The surface this binder covers on ferrous iron transport protein A, from Eubacteriales, is a patch of largely hydrophobic strands. Beside it lie a loop containing two prolines and a helix offering methionine and leucine, with arginines dotted around the site.

Target sequence: MNHIGMLSDLGEGQKAIVSAVDYPEESMRRRLQDLGLIKGTEVICIRKSPLGDPVAYQIRGAIIALRVEDSSCIRIMYSEEM

The binder is a nanobody, which starts as: QVQLVESGGGLVQAGGSLRLSCAASRSLSDILGVGWYRQAPGKQRELVADINEKGRAYYADSVKGRFTIARDNAKNTAYLQMNSLKPEDTAVYYCNALPDLSPNSLLWGQGTQVTVSS

Predicted complex (target, then binder):
């Protein structure tokens, strides 16, 4: 079963596949894509701050921290039920 | 990459105070969050306190009311003020920083020993 959501919804230890980057500003959208946030890339939520923000993700073997405001603009699909 | 150096640890009697420092090799204004962790022998590393770029802080229940985390972006340093120390607080303390939009952003210092004698 596939779930569609935003990267900001991914729970610690969960995996997902990026389906789109819907960031309205082009320069940030390109920056996120250059970091590997492109359609078909697997992401893993490594660690969430207890404050809920920021969150660290594993993307193509690198660990990258994102603000929730940025990760809420990244569409994902994941196969595990929460 | 950000390099982190912890300092300020030492031996202190119960009820005493210590202030830990975490000096960063680059501006903390590019850092989304700074956290202090501790690890006692035979235990897992645990989060003690965390502060985000907006200055909002989290504290573990075991230290709430006794510890205060702060960041000074002008000095590229984060601090952990530890008051009313207990023998249970004995551990190696580590700081960790999460830089904005940078690969390999989980950086740890070498740690600083805090020993609280009763």
């Amino acid at each position: 079963m596939n779930h569609i959501g935003m990267l900001s919804d991914l729970g610690e230890g969960q995996k997902a596949i990026v389906s789109a980057v819907d960031y309205p500003e082009e320069s940030m959208r390109r920056r996120l894509q250059d970091l590997g946030l492109i359609k078909g890339t697997e992401v893993i939520c490594i660690r969430k701050s207890p404050l809920g923000d920021p969150v660290a993700y594993q993307i193509r073997g690198a660990i990258i921290a994102l603000r929730v405001e940025d990760s809420s603009c990244i569409r994902i699909m994941y196969s595990e039920e929460m | 990459q950000v390099q982190l150096v912890e300092s300020g640890g030492g031996l202190v009697q119960a009820g005493g105070s210590l202030r830990l420092s975490c000096a960063a090799s680059r501006s903390l204004s590019d850092i989304l969050g700074v956290g202090w962790y501790r690890q006692a022998p035979g235990k897992q590393r645990e989060l003690v306190a965390d502060i985000n770029e907006k200055g909002r802080a989290y504290y573990a229940d075991s230290v709430k009311g006794r510890f205060t985390i702060a960041r000074d972006n002008a000095k590229n340093t984060a601090y952990l003020q530890m008051n009313s120390l207990k023998p249970e607080d004995t551990a190696v303390y580590y700081c960790n920083a999460l830089p904005d939009l940078s690969p390999n952003s989980l950086l740890w210092g070498q740690g600083t020993q805090v020993t609280v004698s009763s």

All structures and outcomes here are computed predictions, and none has been checked by experiment. Residues are numbered sequentially along each chain, not by an antibody scheme. Each variant changes the best binder so far, the incumbent, and is compared with it.

## Variant 1: Leu32 and Asp100

With phenylalanine in place of Leu32 and tryptophan in place of Asp100, the nanobody is predicted to bind more loosely. In the incumbent, Leu32 of CDR1 nestles against the target's Pro54, Ala65, Leu66 and Arg67, while Asp100 of CDR3 forms a salt bridge with that arginine. The variant cannot be placed reliably, so crowding and the lost charge are both only candidate explanations.

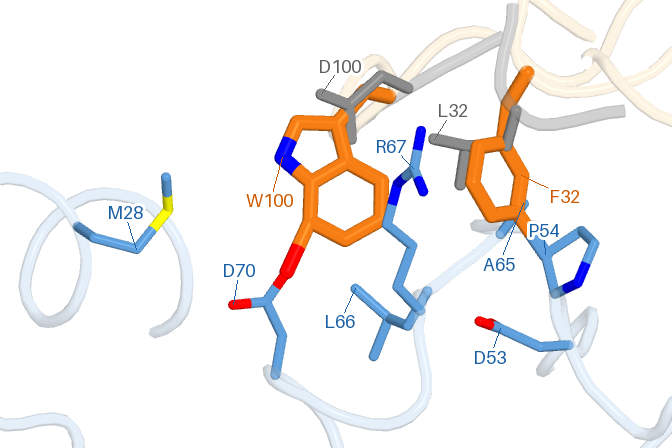
Phenylalanine in place of Leu32 and tryptophan in place of Asp100 near target Pro54, Arg67 and Asp70, with old side chains gray, new ones orange and target residues blue. Here and below, any dashes link polar atoms that lie close in one sampled model; the discussion ignores those that don't recur across predictions.

## Variant 2: Pro103

Valine in place of Pro103 brings a decrease in predicted binding. This CDR3 proline rests against the target's helical Leu35. Valine is hydrophobic too, but yields no dependable pose, suggesting that proline's backbone constraint matters.

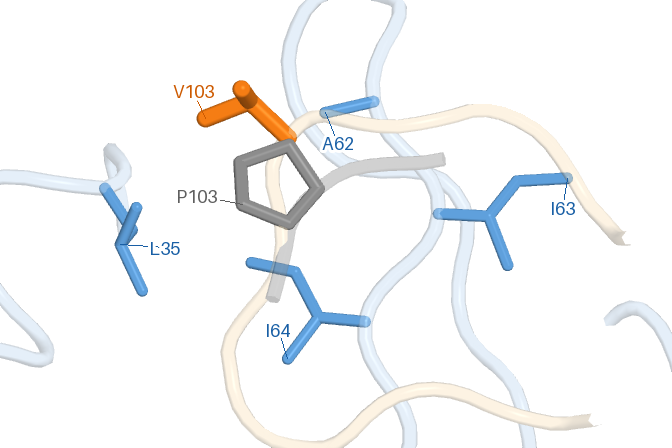
Valine in place of Pro103, with target Leu35 and Ile63.

## Variant 3: Leu101 and Ser105

Proline in place of Leu101 and threonine in place of Ser105 give a loss of predicted affinity. In CDR3, Leu101 touches target Met28, Arg31 and Leu35 and makes a backbone hydrogen bond to Arg31, while Ser105 hydrogen-bonds to the target backbone at Ile63 and Ala65. The new arrangement is uncertain, and either change could distort the loop.

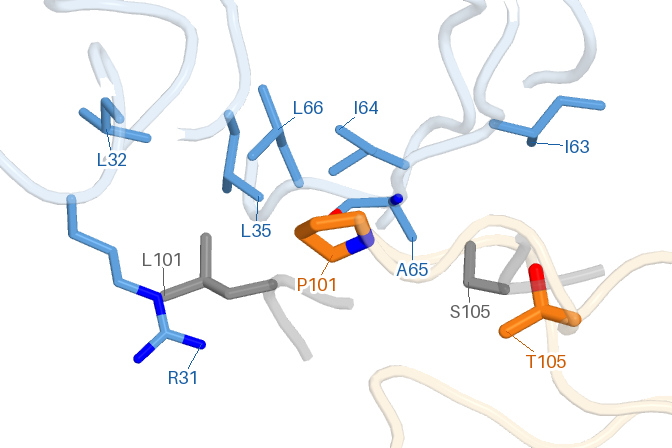
Proline in place of Leu101 and threonine in place of Ser105, overlaid on the earlier pose near target Arg31, Leu35 and Ile63.

## Variant 4: Gly33 and Ala57

Serine in place of Gly33 and threonine in place of Ala57 add up to improved binding in the model. In CDR1, serine sits against target Pro54, which glycine only grazed. Position 57 in CDR2 still just brushes target Leu51. Nearby, binder Asp50 trades its hydrogen bond to target Ser49 for contact with Pro50, and binder Asn52 loses its packing against Leu51. A snugger fit at Pro54 may explain the gain, though neither change is tested alone. Both carry forward.

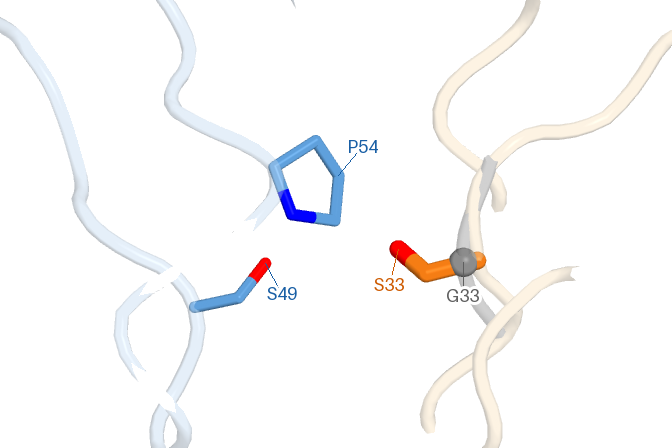
Serine in place of Gly33, with target Ser49 and Pro54.

## Variant 5: Asp50 and Ser105

With serine in place of Asp50 and threonine in place of Ser105, binding is expected to be far poorer. Asp50 of CDR2 lies against target Pro50, and Ser105 only skims target Ile63 in this incumbent. No trustworthy pose emerges. Threonine at 105 has now featured in two losses, but never by itself.

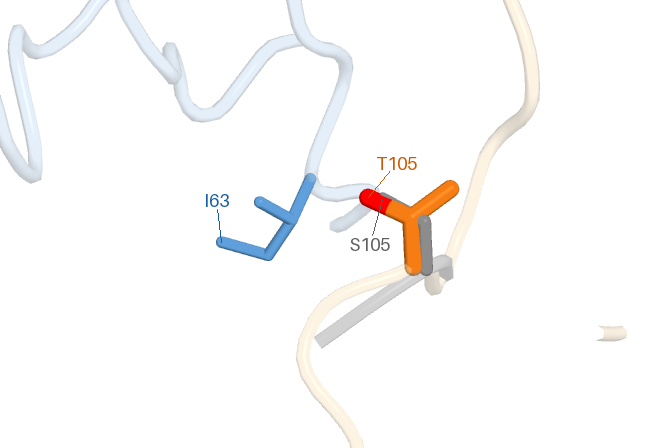
Threonine in place of Ser105, beside target Ile63.

## Variant 6: Asn52

The computed verdict on aspartate in place of Asn52 is sharply reduced binding. This CDR2 asparagine makes only glancing contact with target Asp53. Aspartate keeps the shape but adds a negative charge, so repulsion is a reasonable inference, although the variant has no reliable pose to confirm it.

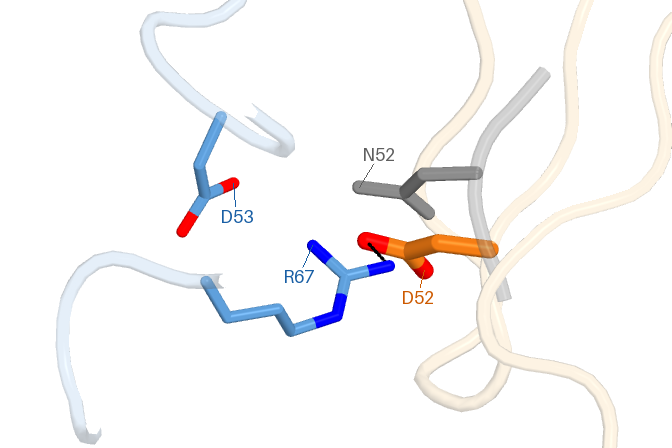
Aspartate in place of Asn52, with target Asp53 and Arg67.

## Variant 7: Arg56 and Tyr58

Given methionine in place of Arg56 and leucine in place of Tyr58, the binder is predicted to hold the target more loosely. Both sit in CDR2. Methionine nearly gives up arginine's contact with target Leu51, while leucine keeps tyrosine's contact with target Pro50 and reaches Leu51 too.

Elsewhere, binder Asn52 and Leu98 gain contacts with target Leu51 and Pro54, respectively. However, binder Leu101 stops packing against target Arg31, and binder Asp100 approaches the like-charged target Asp70. These mixed shifts single out no cause.

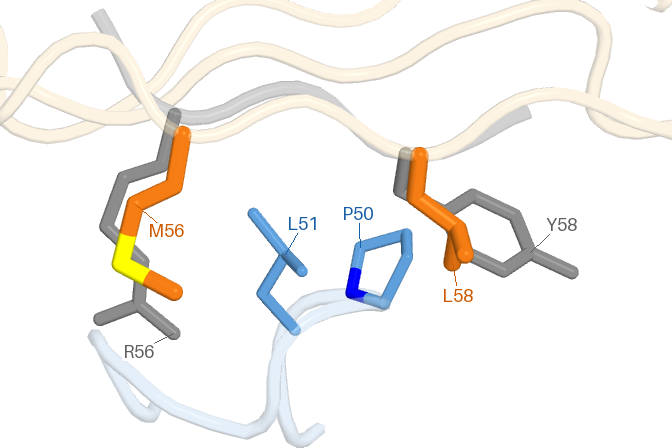
Methionine in place of Arg56 and leucine in place of Tyr58, with target Pro50 and Leu51.

## Variant 8: Ser33 and Leu106

Alanine in place of Ser33 and aspartate in place of Leu106 make essentially no difference to predicted binding. Alanine still meets target Pro54. In CDR3, aspartate retains leucine's contact with target Ile63 and adds a salt bridge to target Arg47, while binder Asp50 switches back from target Pro50 to Ser49. The cost of stripping water from a charge may offset the new bridge. The incumbent stays.

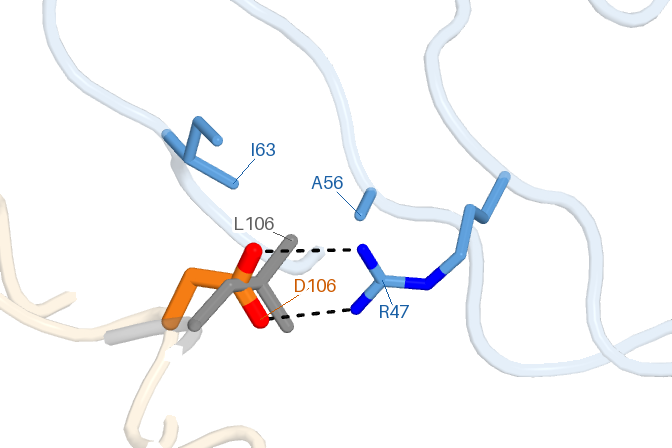
Aspartate in place of Leu106, with target Arg47, Ala56 and Ile63.

## Variant 9: Leu32 and Leu106

Phenylalanine in place of Leu32 and proline in place of Leu106 produce a large loss of predicted affinity. The two leucines normally cover the target's Pro54 patch and Ile63, respectively. With no credible pose, an oversized ring and a kinked CDR3 both remain possible causes.

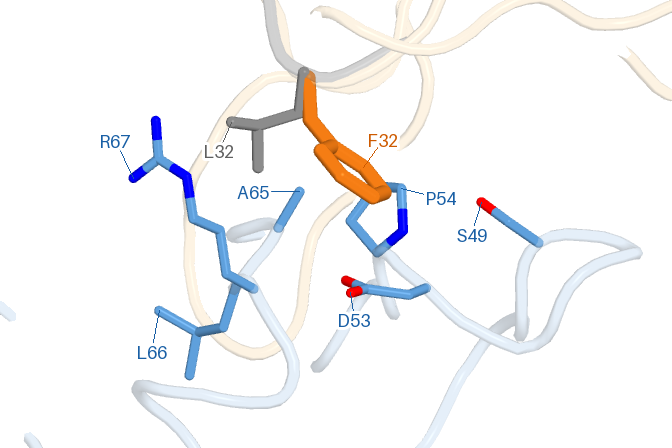
Phenylalanine in place of Leu32, overlaid on the earlier pose near target Pro54, Ala65 and Arg67.

## Variant 10: Leu32 and Asp100

The bottom line on glycine in place of Leu32 and asparagine in place of Asp100 is much poorer modelled binding. Glycine removes the side chain lying against target Pro54 and Ala65, and asparagine removes a charge paired with target Arg67. The complex is poorly defined, and the two effects cannot be separated.

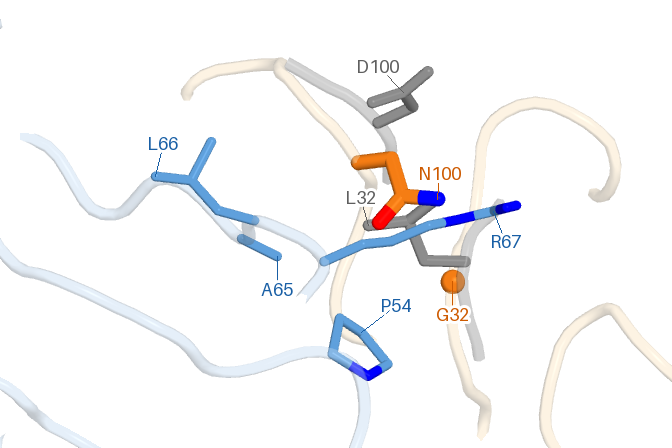
Glycine in place of Leu32 and asparagine in place of Asp100, with target Pro54, Ala65 and Arg67.

## Variant 11: Glu53 and Leu106

With aspartate in place of Glu53 and threonine in place of Leu106, binding is expected to be poorer. The shorter CDR2 acid preserves the salt bridge to target Arg67, but threonine loses leucine's hold on target Ile63 and finds no lasting substitute. That lost packing seems the likelier cause, since aspartate at 106 kept it and was tolerated.

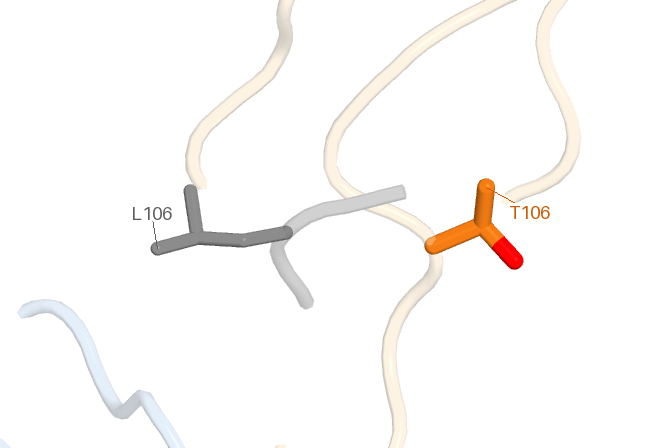
Threonine in place of Leu106, with the old binder overlaid on the new pose and no target residue close enough to draw.

## Variant 12: Pro99

For methionine in place of Pro99, the predicted verdict is improved binding. Old and new side chains alike hardly reach target Ala65. Further along CDR3, however, Ser105 now packs against Ala65 and hydrogen-bonds to its backbone. Removing proline may let the loop settle better, even though binder Asp100 ends up near the negative target Asp70. This variant becomes the incumbent.

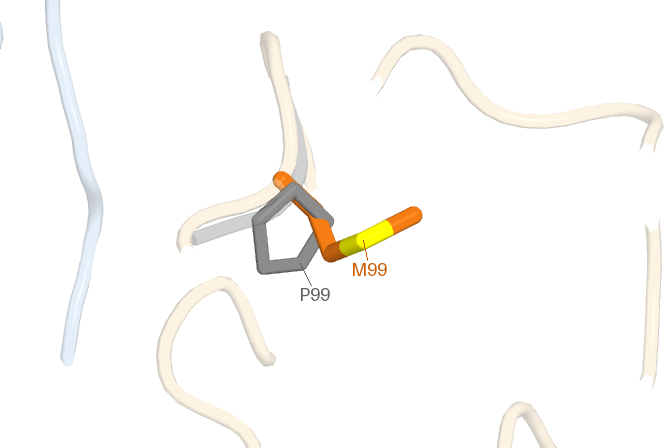
Methionine in place of Pro99, with no target residue near enough to show.

## Variant 13: Leu32

With alanine in place of Leu32, the nanobody is predicted to bind far more loosely. A methyl group presumably cannot span target Pro54, Ala65, Leu66 and Arg67 as leucine does, and no convincing pose is found. Here the loss traces to position 32 alone.

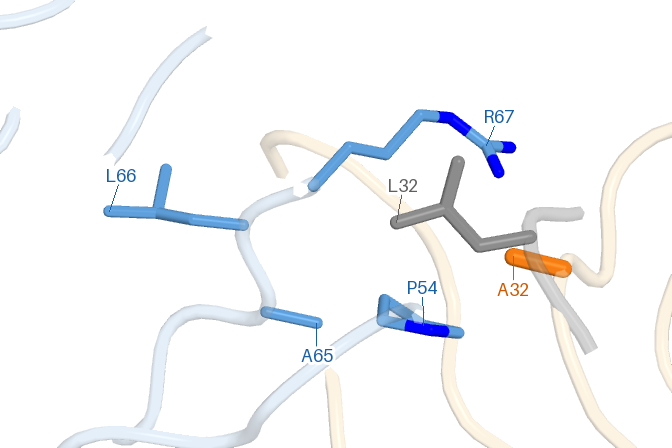
Alanine in place of Leu32, with target Pro54, Ala65, Leu66 and Arg67.

## Variant 14: Asp50 and Leu98

Tyrosine in place of Asp50 and alanine in place of Leu98 cause a steep decrease in computed binding. Asp50 abuts target Pro50, and Leu98 of CDR3 covers target Pro54 and Ala65. The variant's position is unresolved, but it may overfill one spot, hollow out the other, or both.

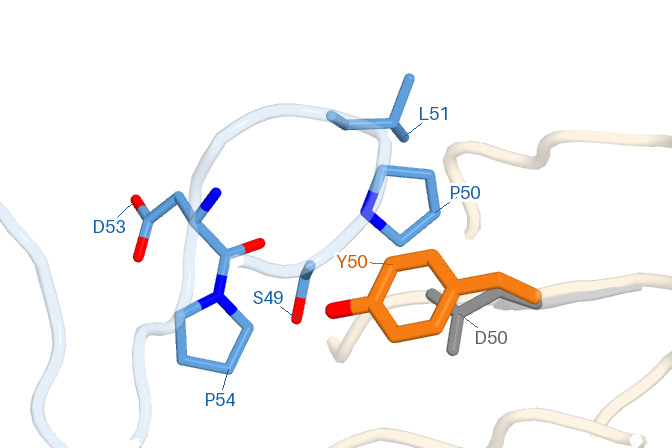
Tyrosine in place of Asp50, overlaid on the earlier pose near target Ser49, Pro50 and Leu51.

## Variant 15: Asp100 and Ser105

Tyrosine in place of Asp100 and glycine in place of Ser105 give a gain in predicted affinity. Aspartate pairs with target Arg67 but sits close to the negative target Asp70. Neutral tyrosine packs against and hydrogen-bonds to both, plausibly a better match for neighbouring opposite charges. Glycine keeps the backbone hydrogen bond with target Ile63 while shedding serine's contacts with Ile64 and Ala65. The credit belongs to the pair, and both carry forward.

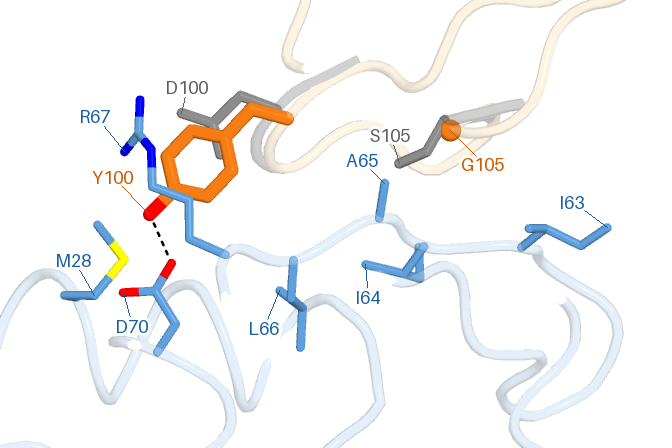
Tyrosine in place of Asp100 and glycine in place of Ser105, with target Ile63, Arg67 and Asp70.

## Variant 16: Leu101

Phenylalanine in place of Leu101 comes out with much poorer predicted binding. Leucine touches target Met28 and Leu35 and makes a backbone hydrogen bond to Arg31. Phenylalanine contacts all three, plus the target's own Leu32, but the hydrogen bond disappears. The larger ring may push the loop out of position.

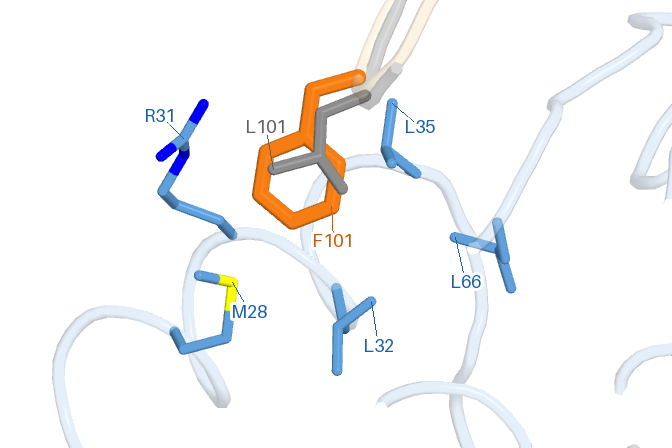
Phenylalanine in place of Leu101, with target Met28, Arg31, Leu32 and Leu35.

## What this target wants

The best design is variant 15, predicted to bind far better than the start, with a confidently modelled interface. Its new residues are Ser33, Thr57, Met99, Tyr100 and Gly105.

Final sequence: QVQLVESGGGLVQAGGSLRLSCAASRSLSDILSVGWYRQAPGKQRELVADINEKGRTYYADSVKGRFTIARDNAKNTAYLQMNSLKPEDTAVYYCNALMYLSPNGLLWGQGTQVTVSS

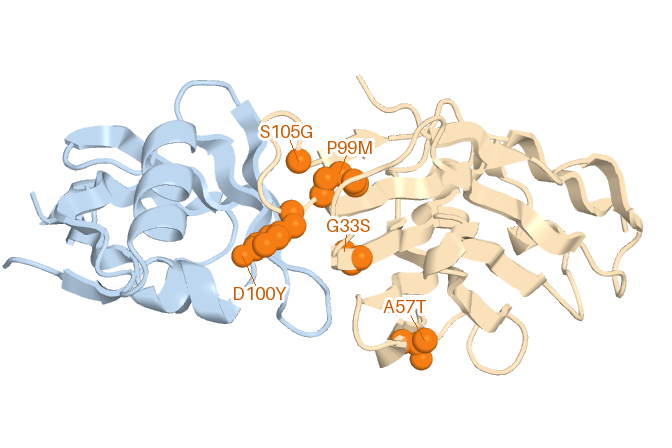
The whole final complex, with the target pale blue, the binder pale orange and side chains that differ from the start as orange spheres.

The predictions favor leucine at binder positions 32 and 101, facing the target's Pro54 patch and helix, respectively. Binder Leu98 adds hydrophobic cover, a small side chain at 33 meets target Pro54, and position 106 appears to need a side chain that reaches target Ile63. Around target Arg67 and Asp70, the preferred design pairs an acid at 53 with a neutral, hydrogen-bonding tyrosine at 100. In CDR3, it has methionine at 99, keeps Pro103, and bonds to target Ile63 through the backbone of Gly105.

The clearest things to avoid, according to the models, are shrinking binder Leu32, putting a bulky ring at 101, and placing a negative charge at 52, beside target Asp53. Extra contacts or a new salt bridge do not by themselves bring better predicted binding.